# Minibinder variants against a Streptomycetaceae helix-turn-helix regulator

The starting design was a 63-residue, three-helix minibinder that rested its first and third helices and an acidic loop against a helix-turn-helix transcriptional regulator from Streptomycetaceae. Every statement about binding here comes from a prediction, with structures and outcomes alike computed rather than measured.

Target sequence: MTSYDGARARTLRLEARIGIEDLATAAGVSPNTVRSAESGHHQPRPRVADAIARALGVDLSELTPLKTVLTLRDARCRLGLSQAEMAARIGVVRQMVSQVERGVSGVRSPRTWAAAYGLTATQWAGAQKASRDLVRQKVAAQAHRRREQHLRGDST

Starting binder sequence: SGYYSEDEAMDLYKEIMAYFAGQQEEVFEEFKEDMKEKGYDPDDFDDDDDELLDFKIKKYLNR

Predicted complex (target, then binder):
Amino acid sequence: MTSYDGARARTLRLEARIGIEDLATAAGVSPNTVRSAESGHHQPRPRVADAIARALGVDLSELTPLKTVLTLRDARCRLGLSQAEMAARIGVVRQMVSQVERGVSGVRSPRTWAAAYGLTATQWAGAQKASRDLVRQKVAAQAHRRREQHLRGDST
Amino acid sequence: SGYYSEDEAMDLYKEIMAYFAGQQEEVFEEFKEDMKEKGYDPDDFDDDDDELLDFKIKKYLNR
Repeated sequence: MTSYDGARARTLRLEARIGIEDLATAAGVSPNTVRSAESGHHQPRPRVADAIARALGVDLSELTPLKTVLTLRDARCRLGLSQAEMAARIGVVRQMVSQVERGVSGVRSPRTWAAAYGLTATQWAGAQKASRDLVRQKVAAQAHRRREQHLRGDST
Repeated sequence: SGYYSEDEAMDLYKEIMAYFAGQQEEVFEEFKEDMKEKGYDPDDFDDDDDELLDFKIKKYLNR
């Protein structure tokens, strides 16, 4: 559940005969926010995705299809919760949620954290690994892109 | 080549986050301004967004 299905959201909106401005008003967001979410170019914030789903009268899960690899952030976003709201649910500071979701920190009470994220213990372990792998992939991709730009500047 | 080992990538990540630790609000505002210049609504972004992480990594590597 790592991406919002903007095409599905647009289809549901059109089937309900709702204009972008009316959906934006009902969801409490700008019309550009709705357009951006439907375009598929950027992932909307969890609160925006949840607000659009509610305004369309559907469960958020209809707009956030399941994937075989789920990060902790994906699991939280599927619940429609900000990091601050998740931290309050668990009883930790927000910074702790941020560090855990980026793979910097483990947790002492995995059962409590898994339950808060709506995950089994096995799903929790997989999501922790996926979260760390994603951070690693992003750093490596940017370092590779910078090296390619450097080489292009040095070549014929 | 152009890739990092798993340990090297995580060490670099921690270095990037340490660099921005005293600047979190400032770098988030810079990111939002960058997104606004690209035609996005800056209110569409949170400080836990993957795009902000991408922005921080890029800014650090090009400093």

Binder helices 1 and 3 lay along the target helix spanning R132 to R146, with binder L12, Y13 and I57 gathered around target V139. The aspartate-rich loop before helix 3 faced a basic surface, pairing binder D46 with target R45, D47 with target R94, D48 with target R73 and R76, and D49 with target R73.

Each trial mutated the template, meaning the best binder so far, and was compared with it. Residues belong to the binder unless marked as the target's.

## Trial 1: D41F and D48E

The loop mutations D41F and D48E gave a large predicted loss. In the template, D41 hydrogen-bonded to target S30, while D48 combined its salt bridges with backbone hydrogen bonds to target R73 and R102. The variant could not be placed reliably. Phenylalanine lacks a polar side chain, and the longer glutamate may have fitted poorly among the arginines, so either could have been responsible. Neither was kept.

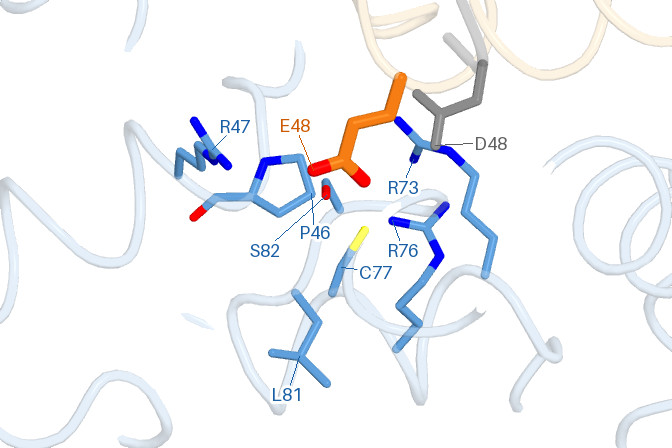
D48E, with the variant overlaid on the template's pose near target R73 and R76, showing the old side chain in gray, the new in orange and target residues in blue. The close-ups each come from a single predicted structure, whose polar contacts are dashed; the description keeps to bonds found in a majority of the models.

## Trial 2: L12V, D46N and D50E

With L12V, D46N and D50E, predicted affinity fell sharply. L12 had touched target V139, D46 had paired with target R45, and D50, at the start of helix 3, had formed a salt bridge with target R102. No dependable pose emerged. A shorter hydrophobic side chain, a lost charge and a longer acid each look conservative, but the combination was poorly tolerated and was dropped.

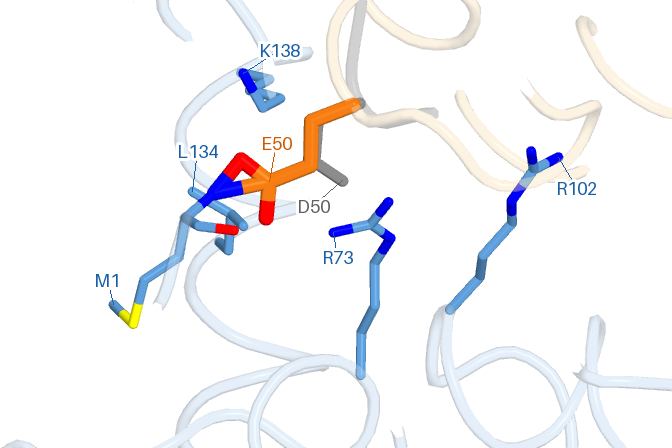
D50E beside target R73, R102, L134 and K138.

## Trial 3: Y4L, Y13A and D47L

The variant carrying Y4L, Y13A and D47L was predicted to bind more weakly. Y4, in the N-terminal loop, had rested on target A140 and A143, and Y13 on target R102, V104, V135 and V139. Both rings were removed along with the charge facing target R94. With no trustworthy pose, the loss could not be traced to one mutation. The template stayed.

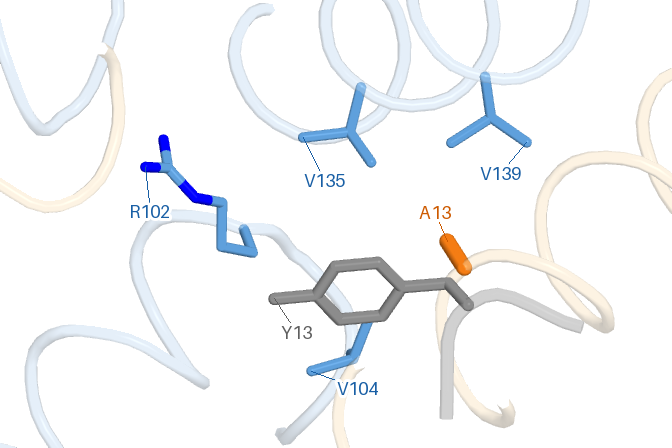
Y13A among target R102, V104, V135 and V139.

## Trial 4: D47L

On its own, D47L was predicted to be harmful and was not kept. The variant's placement was uncertain, but leucine cannot reproduce aspartate's salt bridge with target R94. Leaving that arginine without an acidic partner was the likely cost.

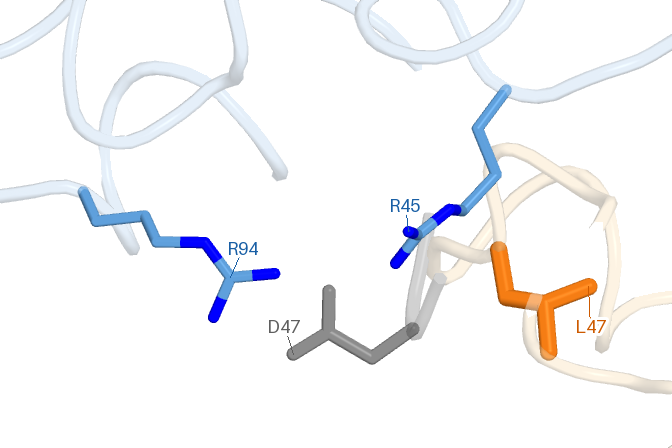
D47L, overlaid on the template's pose, near target R45 and R94.

## Trial 5: D44T

D44T left predicted affinity about the same. The loop aspartate had leaned on target T33 and hydrogen-bonded to it, whereas threonine only grazed target H42. M10 also lost contact with target R132, and E51 its hydrogen bond to target H42. These interactions apparently mattered little, and the template was unchanged.

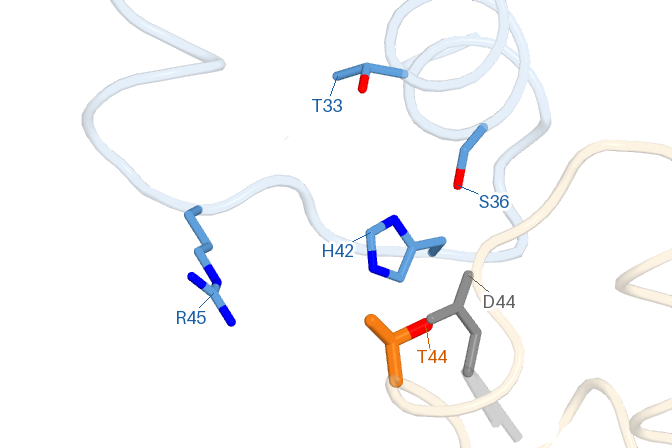
D44T with target T33, S36, H42 and R45.

## Trial 6: Y13A

Y13A alone produced a predicted gain. Alanine in helix 1 gave up the tyrosine's broad packing and merely brushed target V104, V135 and V139. Meanwhile K14 and M17 came against target V104, although D44 and E51 lost their hydrogen bonds to the target. Removing the bulky ring may have let the helix settle more favorably. This variant became the template.

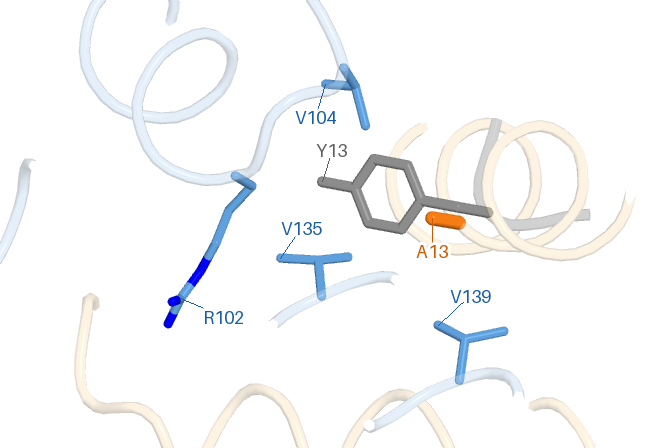
Y13A facing target R102, V104, V135 and V139.

## Trial 7: S1E, D48M and I57T

Combining S1E, D48M and I57T made the modelled interaction much weaker. S1 had no lasting target contact, but D48 had bridged target R73 and R76, and I57 in helix 3 had nestled against target K138, V139 and Q142. The variant had no credible pose. Losing the loop's charge or putting a small polar residue at the packing site seemed likelier causes than the terminal mutation. All were discarded.

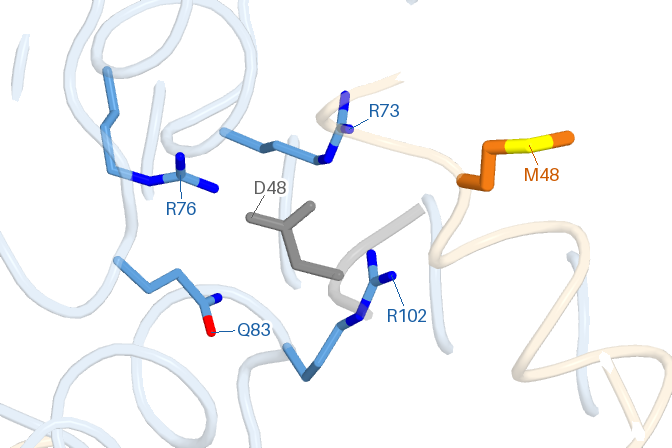
D48M, overlaid on the template's pose, among target R73, R76, Q83 and R102.

## Trial 8: Q24E, D47L and D49S

After Q24E, D47L and D49S, the binder was predicted to bind more tightly. Q24 in helix 2 had scarcely reached target Q95, but E24 formed a salt bridge with target R94, against which L47 now lay. S49 gave up the bridge to target R73, while D41 and D44 regained hydrogen bonds to target S30 and T33.

E24 plausibly took over the role of D47, which would explain why leucine was acceptable here but not in trial 4. The individual contributions were not separated, and all three mutations were carried forward.

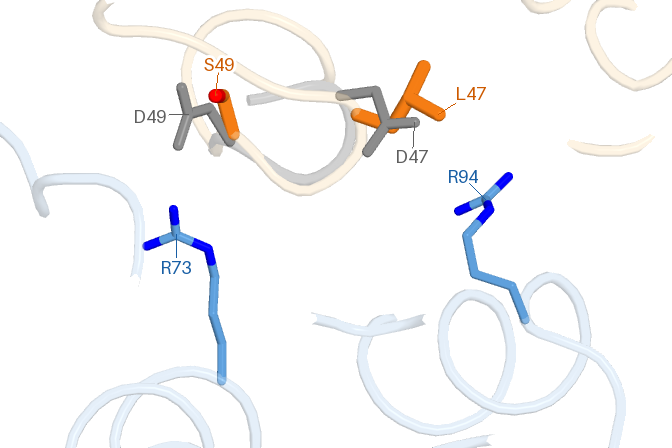
D49S and D47L near target R73 and R94, with the old binder overlaid on the new pose.

## Trial 9: E24G, D43E and L61Y

Together, E24G, D43E and L61Y were predicted to be very harmful. E24 had paired with target R94, D43 had made a backbone hydrogen bond to target R45, and L61 in helix 3 had lain against target Q142, A143 and R146. No reliable pose was found. Glycine again removed the acid serving target R94 and may have loosened helix 2, though the larger residues at 43 and 61 could also have contributed. The template was retained.

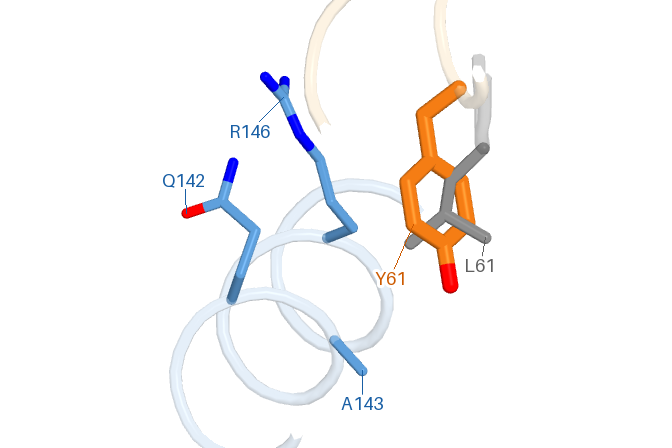
L61Y next to target Q142, A143 and R146.

## Trial 10: G2S and Y4L

With G2S and Y4L, predicted affinity rose. Position 2 made no persistent target contact before or after. Y4 had contacted target A140, A143 and H144, hydrogen-bonding to the histidine, whereas L4 only skimmed target A143. Y3 now rested on that alanine, and E51 on target H42. The N-terminal loop may have rearranged, but the contacts did not clearly explain the gain. Both mutations entered the template.

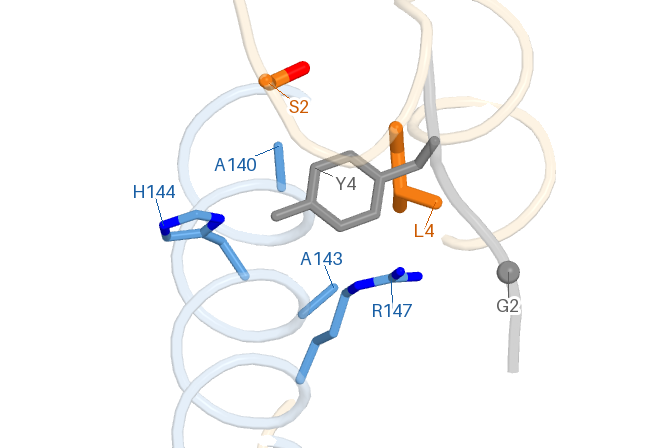
Y4L and G2S alongside target A140, A143, H144 and R147.

## Trial 11: K58H

K58H was predicted to be harmless, with no clear benefit. Both residues made the same backbone hydrogen bond from helix 3 to target Q142, which probably explains why the side chain mattered little. Y3 lost its contact with target A143. The template kept lysine.

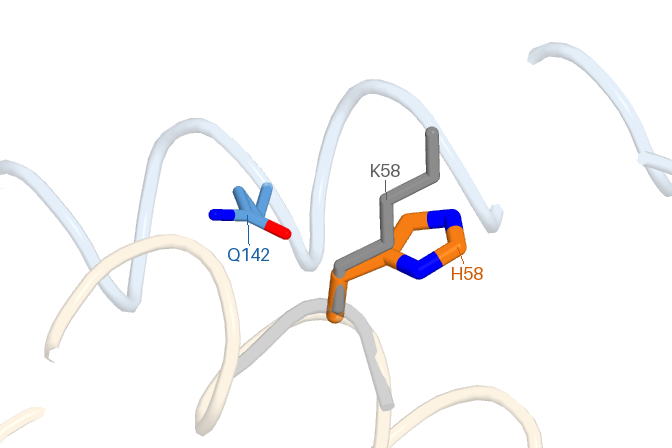
K58H beside target Q142.

## Trial 12: S49E

S49E caused a steep fall in predicted affinity and was dropped. The loop serine had made a backbone hydrogen bond to target R102, and the variant could not be positioned with confidence. Earlier templates had accommodated aspartate here, so glutamate's extra length was a more plausible problem than its charge alone.

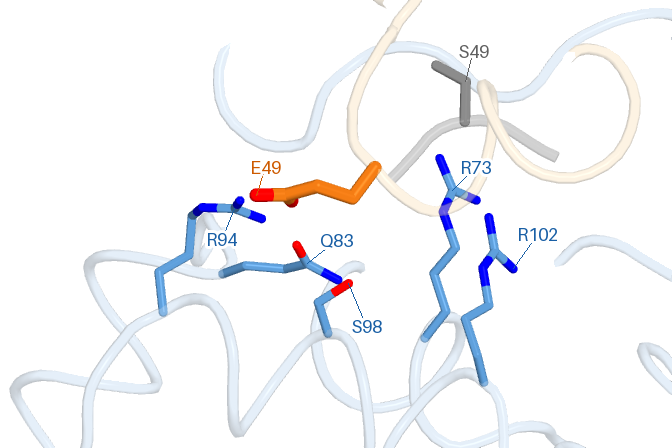
S49E, overlaid on the template's pose, near target R73, Q83, R94, S98 and R102.

## Trial 13: M17Y

M17Y strengthened the modelled interaction. Methionine in helix 1 had touched target R102 and V104. Tyrosine preserved that packing, extended it to target S98 and Q99, and hydrogen-bonded to target S98 and the backbone of target Q99. A ring tipped with a hydroxyl appeared well suited to this partly polar patch, and it was carried forward.

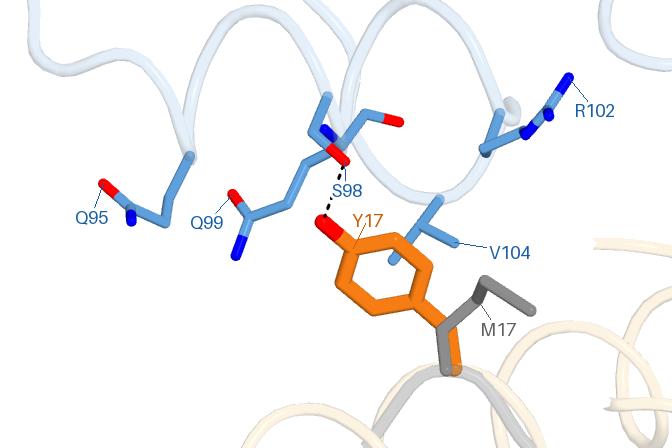
M17Y with target Q95, S98, Q99, R102 and V104.

## Trial 14: L53W

L53W brought a predicted loss. Leucine in helix 3 had sat against target R102 and K138, and tryptophan additionally reached target V135 and V139. I16 and L47 gained contacts too, but D48 lost its packing against target R73, as did D54 against target K138. The large ring may have disturbed these charged pairs more than its added surface was worth. Leucine stayed.

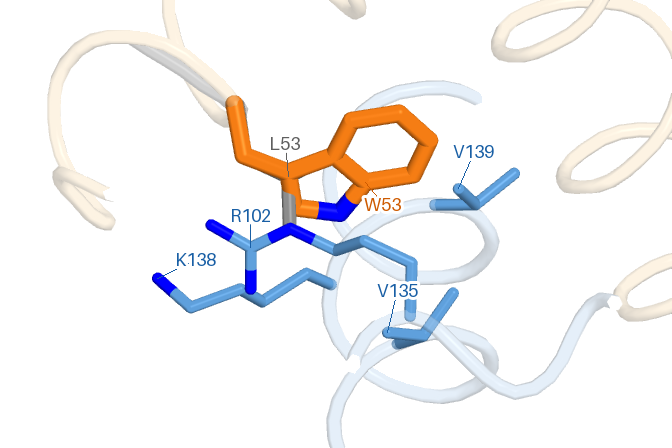
L53W among target R102, V135, K138 and V139.

## Trial 15: E6D

E6D made no appreciable difference to predicted binding. Like glutamate, aspartate in helix 1 lay against target R136, and it added a salt bridge there. M10 also reached that arginine, and F45 gained a backbone hydrogen bond to target R45. The new contacts did not explain the flat result, though exposed salt bridges often contribute little. The template kept E6.

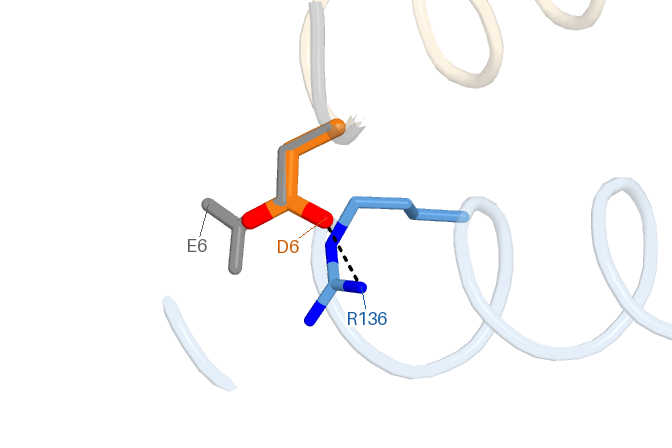
E6D next to target R136.

## Trial 16: S49D and D50W

The pair S49D and D50W gave a variant predicted to bind far more weakly. S49 and D50 had both engaged target R102, through a backbone hydrogen bond and a salt bridge respectively, and D50 had also touched target K138. No convincing pose remained. Since earlier templates contained D49, the bulky, uncharged tryptophan was the stronger suspect, although it was not tested alone. Neither mutation was kept.

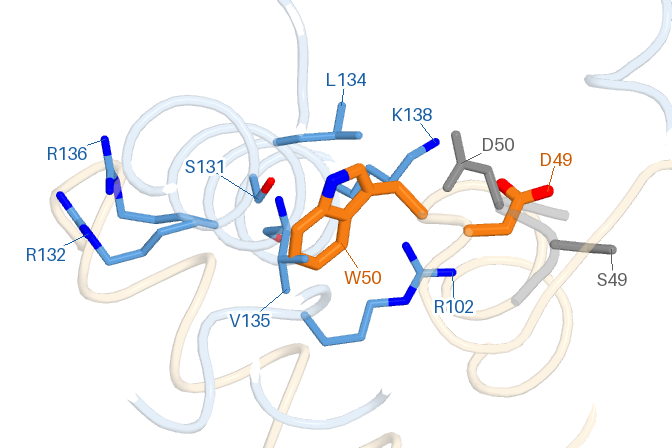
D50W and S49D, overlaid on the template's pose, near target R102, L134, V135 and K138.

## The final design and what the target favors

The best design was the template from trial 13, carrying G2S, Y4L, Y13A, M17Y, Q24E, D47L and D49S. It was predicted to bind far more tightly than the starting design.

Final binder sequence: SSYLSEDEAMDLAKEIYAYFAGQEEEVFEEFKEDMKEKGYDPDDFDLDSDELLDFKIKKYLNR

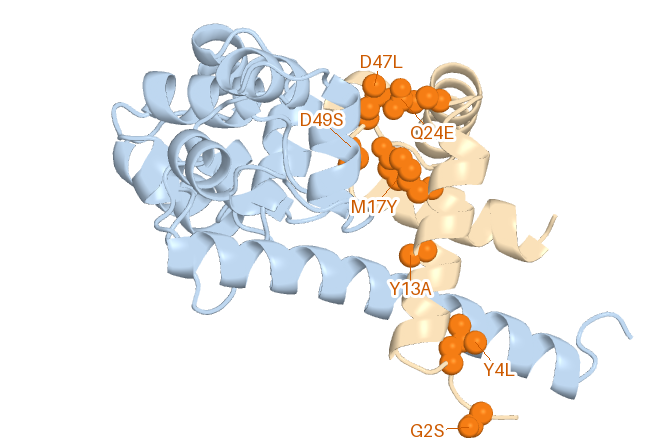
The final complex, with the target in pale blue, the binder in pale orange and side chains that differ from the start as orange spheres.

The predictions favored acids placed precisely against the target's basic residues: D48 at target R73 and R76, D50 at target R102, D54 at target K138, and an acid at binder position 24 or 47 for target R94. In helix 1 they preferred a small residue at 13 and tyrosine at 17, reaching target S98 and Q99. Aliphatic L12, L53, I57 and L61 supplied packing along the target helix from K138 to A143, while positions 6, 44 and 58 tolerated the substitutions tried.

The predictions argued against glutamate at 49, tryptophan at 53 and leaving target R94 unpaired. Every variant that replaced D48 or D50, even with glutamate, showed a large predicted loss, although each also carried other mutations.